# Redesigning an antibody against a DUF982 domain-containing protein

The target is a DUF982 domain-containing protein from an unclassified Chelativorans.

Target sequence, which may be one domain of the protein: MSIGSWNSPVSVHAGRHGSTRCLVGDTMRAAEILTSHWPSHAFRGPKYTAACRACRDVLVGDAAPEIARQAFIEAAEEADILAR

Starting antibody Fv, with heavy (H:) and light (L:) chains each numbered sequentially: VH: QVQLVQSGGEVKKPGASVKVSCKASGYTFTNFGISWVRQAPGQGLEWMGWINAYNGDTNYEQKFQGRVTMTTDTSTGTAYMELRSLTSDDTAVYYCARDLTNVAFSSGPTPLAVWGQGTTVTVSS VL: DIQLTQSPDSLAVSLGERATINCKSSQSSLNNPSPNLYFAWYQQKPGQPPKLLIYWAFVPESGVPDRFSGSGSGTDFTLTISSLQAEDVAVYYCQQTSSTSSTFGGGTKVDIK

In silico complex, binder last:
Amino acid sequence: MSIGSWNSPVSVHAGRHGSTRCLVGDTMRAAEILTSHWPSHAFRGPKYTAACRACRDVLVGDAAPEIARQAFIEAAEEADILAR
Amino acid sequence: QVQLVQSGGEVKKPGASVKVSCKASGYTFTNFGISWVRQAPGQGLEWMGWINAYNGDTNYEQKFQGRVTMTTDTSTGTAYMELRSLTSDDTAVYYCARDLTNVAFSSGPTPLAVWGQGTTVTVSS
Amino acid sequence: DIQLTQSPDSLAVSLGERATINCKSSQSSLNNPSPNLYFAWYQQKPGQPPKLLIYWAFVPESGVPDRFSGSGSGTDFTLTISSLQAEDVAVYYCQQTSSTSSTFGGGTKVDIK
């Protein structure tokens, strides 16, 4: 298992208008979604900030990949972009 | 605490070489790349190159290709930058700086999270 | 070859007022669909090394005050200081990296008016 990989992926609605369903399976992809593909209408609140920091912590090697996965889920829930 | 401690300032004559050291502590040295960045008096920041501390791979800015050698000593956790054939245009403060992202995630330079204090190199006749 | 153009070269702002610094990339980072991961801002005070301020275009580094924010995407990036404080007098640099190299902007000197 590579550094940053998740045991199970998370599905979100991403892209500028939230019209693209993305399967997010690792911390690097989560960072890409947070920074470049977060829908323009989607909320960026405290959980969004926490997810960015958790992704950094994993990528620097200070945290387990699942820490970023959980933080990403919470940010996606807060923004109402988590897909089922 | 993560630190980069650099060697002391140097005065060199044109045509000489300089080798600056950068001792890392507070983290696993081989997990991150190191960039070297210089700043001439009153000027901006100039990226010189990068070295992967895990495998020794280097990327040099085209301007320095052929004049610069970047190396590491993993047993001491120290990065080195050697600049050859010095001219007065090489008078600057030289910084080492550590990547933000672990080399397991990146094959090249990333934003620079930790900086050394700088080493002043003065080239004069 | 990426070139970053910062503007303005210098700016003077009254205490408590907004300071805005722009950085324009000469080209997209090698057709990268996630350009923000390769963009950062640094603060440098006299006699000190640069300090990472904002990474991934808009994520503040630990300990950076809330008045600092980054924005933009693609080729146009902005650093904003919402309410300038005396300790914010410094030179600010943008940086963009590629898979093999890195480039700094020319810097913006921020002073109190």

All structures and outcomes here come from computation, and none has been measured in an experiment.

## Step 1: H:S106F

The first substitution puts phenylalanine in place of H:Ser106, a CDR-H3 residue with no consistent target contact. It would seem that H:S106F leaves predicted affinity higher, and it is carried forward into the running best.

The new ring rests against target Met28, probably giving that greasy side chain a partner that serine could not provide. Backbone hydrogen bonds also appear from L:Pro33, L:Asn36 and L:Pro60 to target His37, Ser36 and Arg53, respectively.

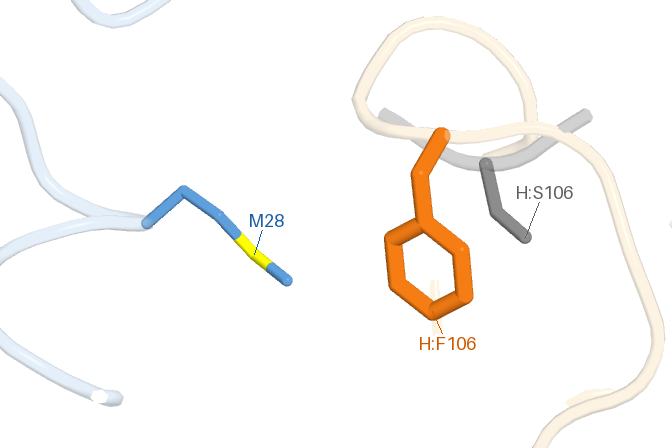
H:S106F beside target Met28, with the old side chain in gray, the new one in orange and the target in blue. In every panel, a dashed line is a polar contact in that particular model; the discussion ignores those that don't recur across predictions.

## Step 2: H:F32Y

H:Phe32 in CDR-H1 lies against target Val60, and tyrosine adds a hydroxyl to its ring. Under H:F32Y, the interface is predicted to become weaker, so phenylalanine stays.

Tyrosine still touches target Val60 and also hydrogen-bonds to its backbone. Other heavy-chain contacts appear, but the light chain gives up some with target Thr35, Cys52 and Arg53. The new bond may come at the price of a poorer fit elsewhere.

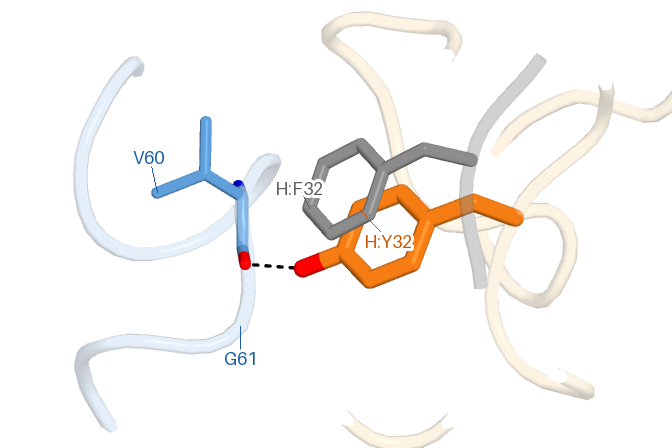
H:F32Y with target Val60 and Gly61.

## Step 3: L:W56F

This step trades L:Trp56 in CDR-L2 for the smaller phenylalanine. The tryptophan spans target Ala31, Thr35, Cys52, Cys55, Arg56 and Leu59. Here's the takeaway for L:W56F: predicted binding holds about steady, and the running best keeps tryptophan.

Phenylalanine reaches only target Thr35, Cys52 and Arg56, while nearby L:Phe58 picks up a contact with that same cysteine. A smaller aromatic ring apparently covers enough of this helical surface.

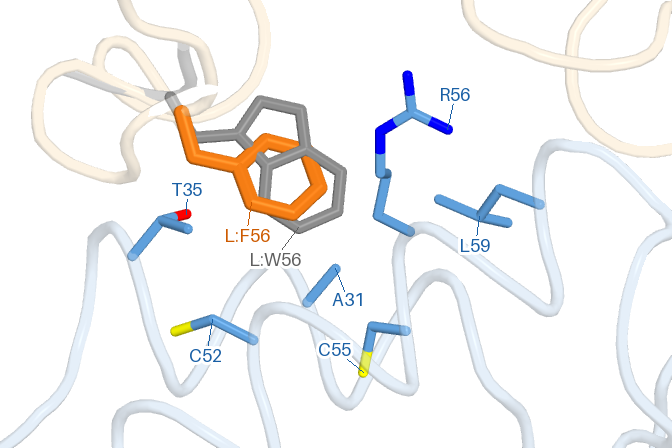
L:W56F among target Ala31, Thr35, Cys52, Cys55, Arg56 and Leu59.

## Step 4: H:F105L + L:S34K

Leucine replaces H:Phe105, which sits against target Ile3 and Leu59 from CDR-H3. Lysine replaces L:Ser34 in CDR-L1, which touches target Glu32 and hydrogen-bonds to target His37. In this variant, the predicted bond with the target is far weaker than in the running best, and both substitutions are dropped.

The modelled complex is too uncertain for new contacts to be read. Leucine may fill the ring's space poorly, or lysine may crowd a site suited to a short side chain, but the effects cannot be separated.

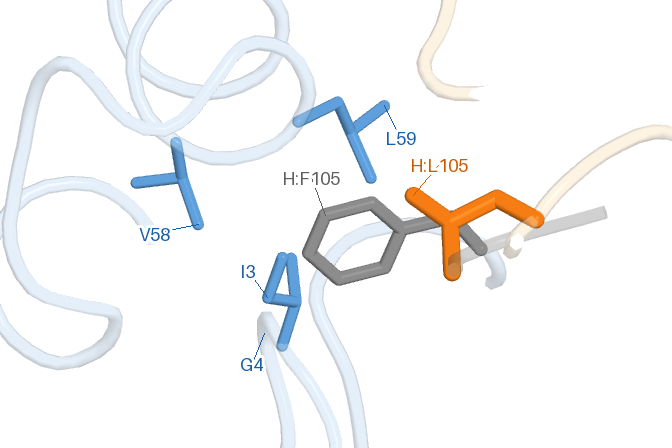
H:F105L with target Ile3, Gly4, Val58 and Leu59.

## Step 5: L:L37D

L:Leu37 in CDR-L1, nestled against target Ala31, Glu32 and Thr35, becomes aspartate. The L:L37D variant shows greatly reduced binding in the prediction and is set aside.

Aspartate finds no lasting contact, and its loop neighbours lose interactions with target Glu32, Thr35 and His37. The likely problem is that a negative charge replaces hydrophobic packing right beside the target's acidic Glu32.

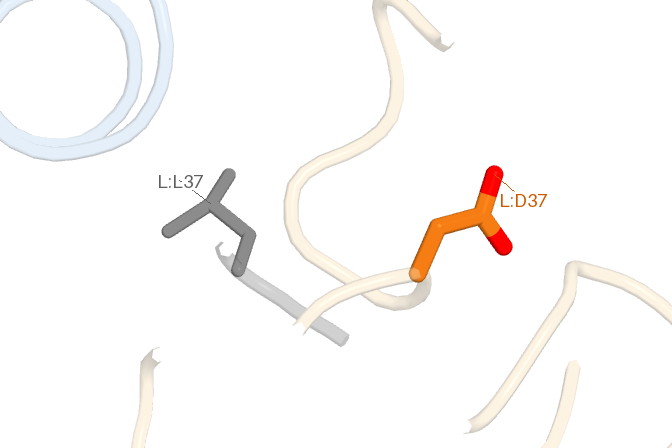
L:L37D, with the old binder overlaid on the new pose and no target residue near enough to draw.

## Step 6: H:N102R

Arginine replaces H:Asn102 in CDR-H3, whose backbone hydrogen-bonds to the backbone of target Leu59. Within the binder, the H:N102R change does not appreciably alter computed affinity, so asparagine remains.

Arginine preserves that bond and adds packing against target Leu59 and Val60, with no clear benefit. This suggests that the position works mainly through its main chain.

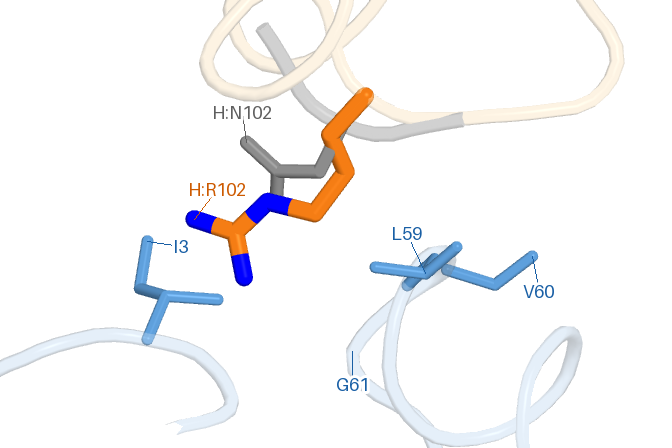
H:N102R near target Ile3, Leu59, Val60 and Gly61.

## Step 7: H:F32Y + L:P33T

Tyrosine again replaces H:Phe32 at target Val60. Alongside it, threonine replaces L:Pro33 in CDR-L1, whose backbone hydrogen-bonds to target His37. It would seem that the pair leaves predicted affinity lower, and neither is kept.

Tyrosine bonds to the backbone of target Val60 as before, while threonine only grazes target Ser36 and His37. Since H:F32Y is unfavourable alone, it could account for the decline, and threonine's own effect remains unclear.

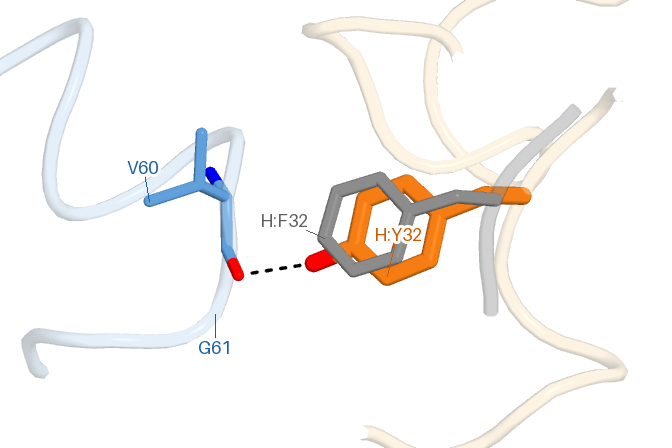
H:F32Y, one of the paired substitutions, beside target Val60 and Gly61.

## Step 8: L:F58I

L:Phe58 in CDR-L2, which contacts target Thr35 and Tyr48, changes to isoleucine. Under L:F58I, the interface is expected to become stronger. The substitution joins H:S106F in the running best.

Isoleucine holds on to target Thr35 but lacks the Tyr48 contact in this structure. Elsewhere, H:Phe105 gains target Gly4 while some other contacts fade. A compact hydrophobic side chain may sit more comfortably here, although the contacts alone do not explain the gain.

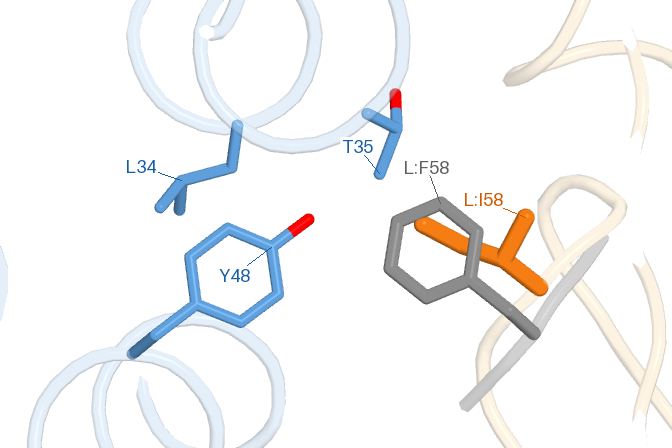
L:F58I with target Leu34, Thr35 and Tyr48.

## Step 9: L:Y55Q

Glutamine replaces L:Tyr55, a framework residue that leans on target Arg56. Here's the takeaway for L:Y55Q: predicted binding deteriorates sharply, so tyrosine stays.

Glutamine still touches target Arg56, so contact as such does not account for the drop. Aromatic rings interact favourably with arginine's flat, positively charged end, and a flexible amide is plausibly a poor substitute.

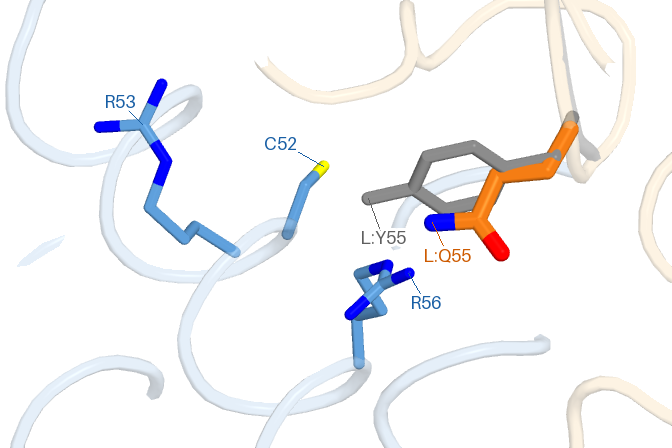
L:Y55Q beside target Cys52, Arg53 and Arg56.

## Step 10: L:S34N

L:Ser34, which touches target Glu32 and hydrogen-bonds to target His37, now becomes asparagine. In the L:S34N variant, the modelled bond with the target is about as strong as in the running best, which retains serine.

Asparagine reproduces both interactions, and L:Leu37 regains contact with target Thr35. Either small, neutral polar side chain seems able to do this job.

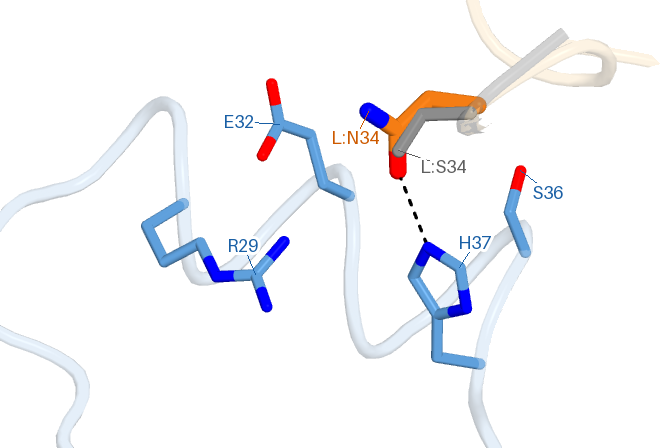
L:S34N with target Arg29, Glu32, Ser36 and His37.

## Step 11: L:I58T

Threonine takes the place of L:Ile58, which rests on target Thr35. The L:I58T variant shows reduced predicted binding, and isoleucine is retained.

Threonine scarcely reaches target Thr35, and L:Asn36 loses its backbone hydrogen bond to target Ser36. Threonine branches like isoleucine but is shorter and more polar. Together with step 8, this suggests a preference for a nonpolar side chain of moderate size.

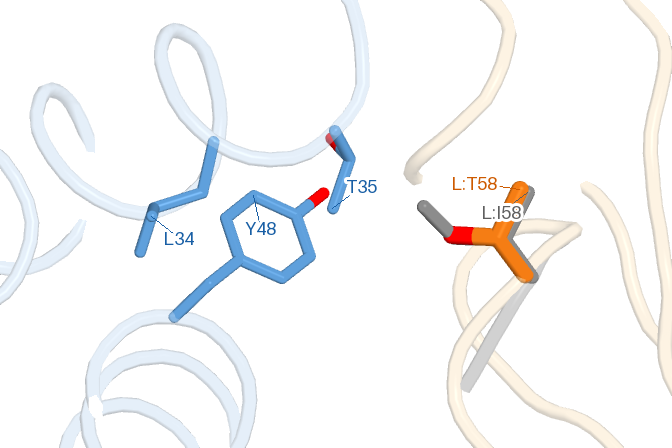
L:I58T near target Leu34, Thr35 and Tyr48.

## Step 12: H:F32T

This step exchanges the ring of H:Phe32, which lies on target Val60, for threonine. Within the binder, the H:F32T change decreases computed affinity and is discarded.

Threonine only brushes target Val60, and the bond between L:Asn36 and target Ser36 again disappears. Phenylalanine probably suits this spot because it has the reach that threonine lacks, without tyrosine's hydroxyl to accommodate.

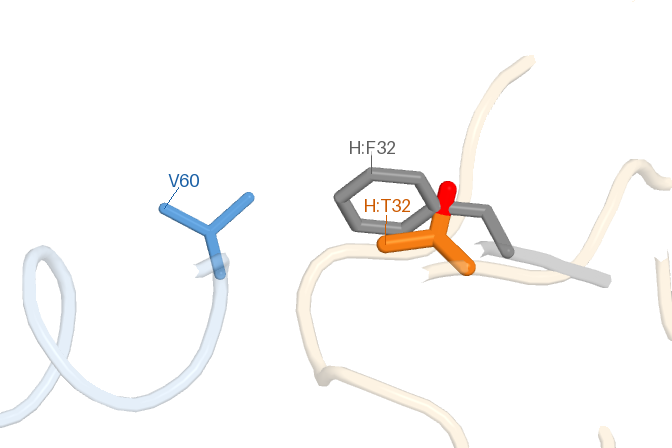
H:F32T beside target Val60.

## Step 13: H:T101I + H:A104R

In CDR-H3, H:Thr101 becomes isoleucine and H:Ala104 becomes arginine. The old residues make only glancing contact with target Leu59 and Ile3, respectively. It would seem that H:T101I + H:A104R leaves predicted affinity higher, and both enter the running best.

Isoleucine now packs against target Leu59 and arginine against target Ile3, while H:Phe105 loses touch with target Gly4. Both larger side chains plausibly close gaps over hydrophobic surface, with arginine perhaps using its hydrocarbon stem. Neither is tested alone, so the credit belongs to the pair.

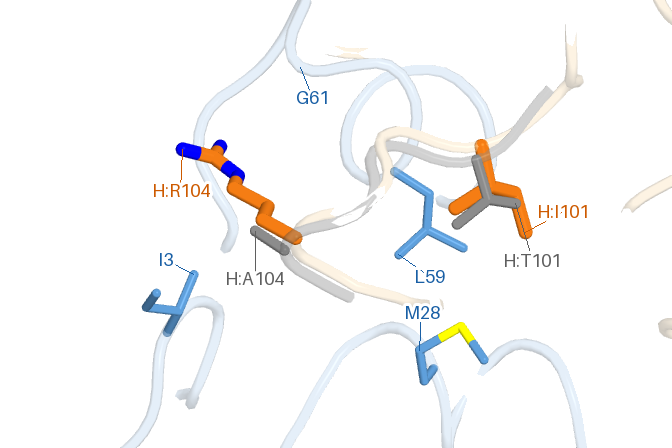
H:T101I + H:A104R with target Ile3, Met28, Leu59 and Gly61.

## Step 14: H:D57N + L:N32G

H:Asp57 in CDR-H2 becomes asparagine, and L:Asn32 in CDR-L1 becomes glycine. Neither old residue consistently touches the target. Under this pair, the predicted interface becomes neither clearly stronger nor weaker, and the running best stands.

The replacements also lack stable contacts, although H:Ile101 now meets target Met28. These positions probably lie too far from the target for the changes to matter much.

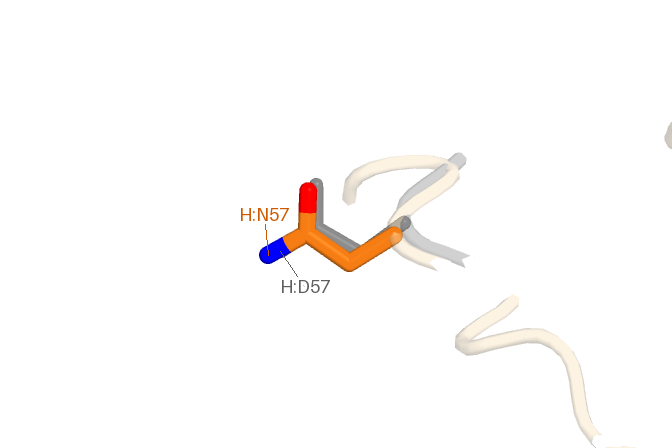
H:D57N, with no target residue close enough to show.

## Step 15: L:Y55Q

Glutamine is tried again in place of L:Tyr55, the partner of target Arg56, now with the remodelled CDR-H3 present. The takeaway this time is that predicted binding deteriorates severely, and tyrosine is kept.

Glutamine maintains contact with target Arg56, but H:Leu100 loses its own. A large drop in both backgrounds supports the idea that the aromatic side chain matters here.

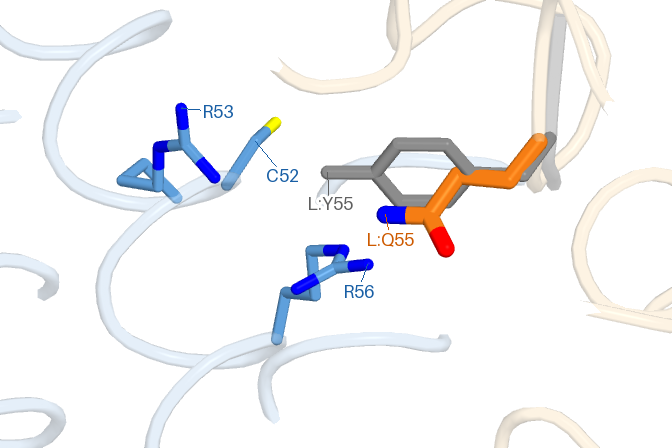
L:Y55Q with target Cys52, Arg53 and Arg56.

## Step 16: L:Y38S + L:S99R

Serine replaces L:Tyr38 in CDR-L1, and arginine replaces L:Ser99 in CDR-L3. Neither original has a persistent target contact. In this variant, the computed bond with the target is about as strong as in the running best, so the pair is not adopted.

The new residues do not settle against the target either, which likely explains why such large changes in size and charge have so little effect.

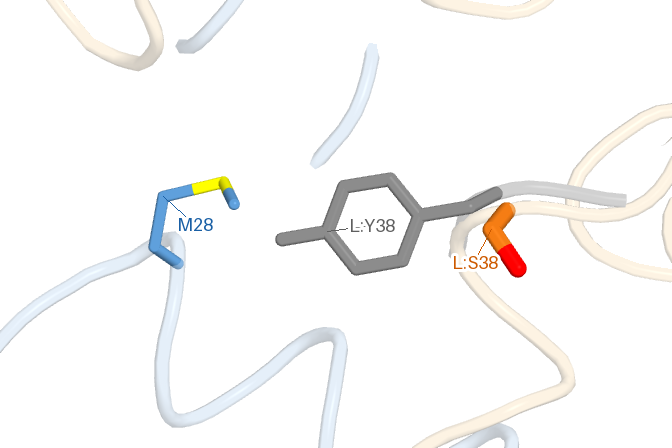
L:Y38S with target Met28.

## The final design: H:T101I + H:A104R + H:S106F + L:F58I

The overall best is the design from step 13. Its predicted binding is far better than the starting antibody's, and its interface is modelled with confidence.

Final sequence: VH: QVQLVQSGGEVKKPGASVKVSCKASGYTFTNFGISWVRQAPGQGLEWMGWINAYNGDTNYEQKFQGRVTMTTDTSTGTAYMELRSLTSDDTAVYYCARDLINVRFFSGPTPLAVWGQGTTVTVSS VL: DIQLTQSPDSLAVSLGERATINCKSSQSSLNNPSPNLYFAWYQQKPGQPPKLLIYWAIVPESGVPDRFSGSGSGTDFTLTISSLQAEDVAVYYCQQTSSTSSTFGGGTKVDIK

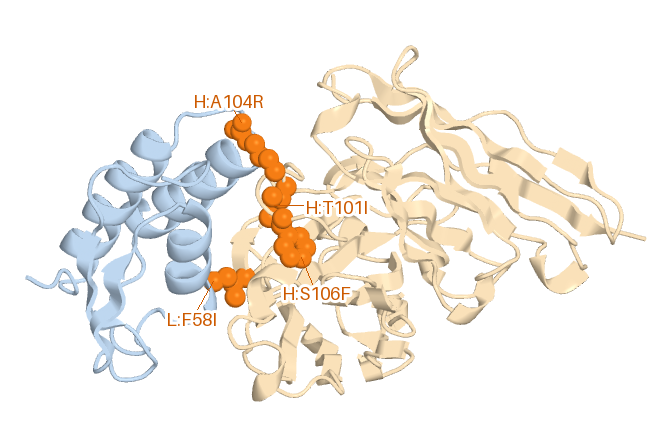
The whole final complex, with the target in pale blue, the binder in pale orange and side chains that differ from the start as orange spheres.

## What this target wants from a binder

On the heavy chain, the predictions favor generous coverage of the target's hydrophobic Ile3, Met28, Leu59 and Val60. That means phenylalanine at H:32 and H:106, plus H:Ile101 and H:Arg104 as a pair beside the retained H:Phe105. H:102 supplies a backbone hydrogen bond and accepts asparagine or arginine.

On the light chain, they favor L:Tyr55 against target Arg56, which also meets H:Leu100 and forms a salt bridge with L:Glu61. Around target Thr35, the preferred side chains are leucine at L:37, tryptophan or phenylalanine at L:56, and a mid-sized hydrophobic isoleucine at L:58. Serine or asparagine at L:34 provides the hydrogen bond to target His37.

The predictions argue most strongly against aspartate at L:37, glutamine at L:55 and the H:F105L + L:S34K combination. They also disfavor threonine at H:32 or L:58, and tyrosine at H:32 despite its extra hydrogen bond.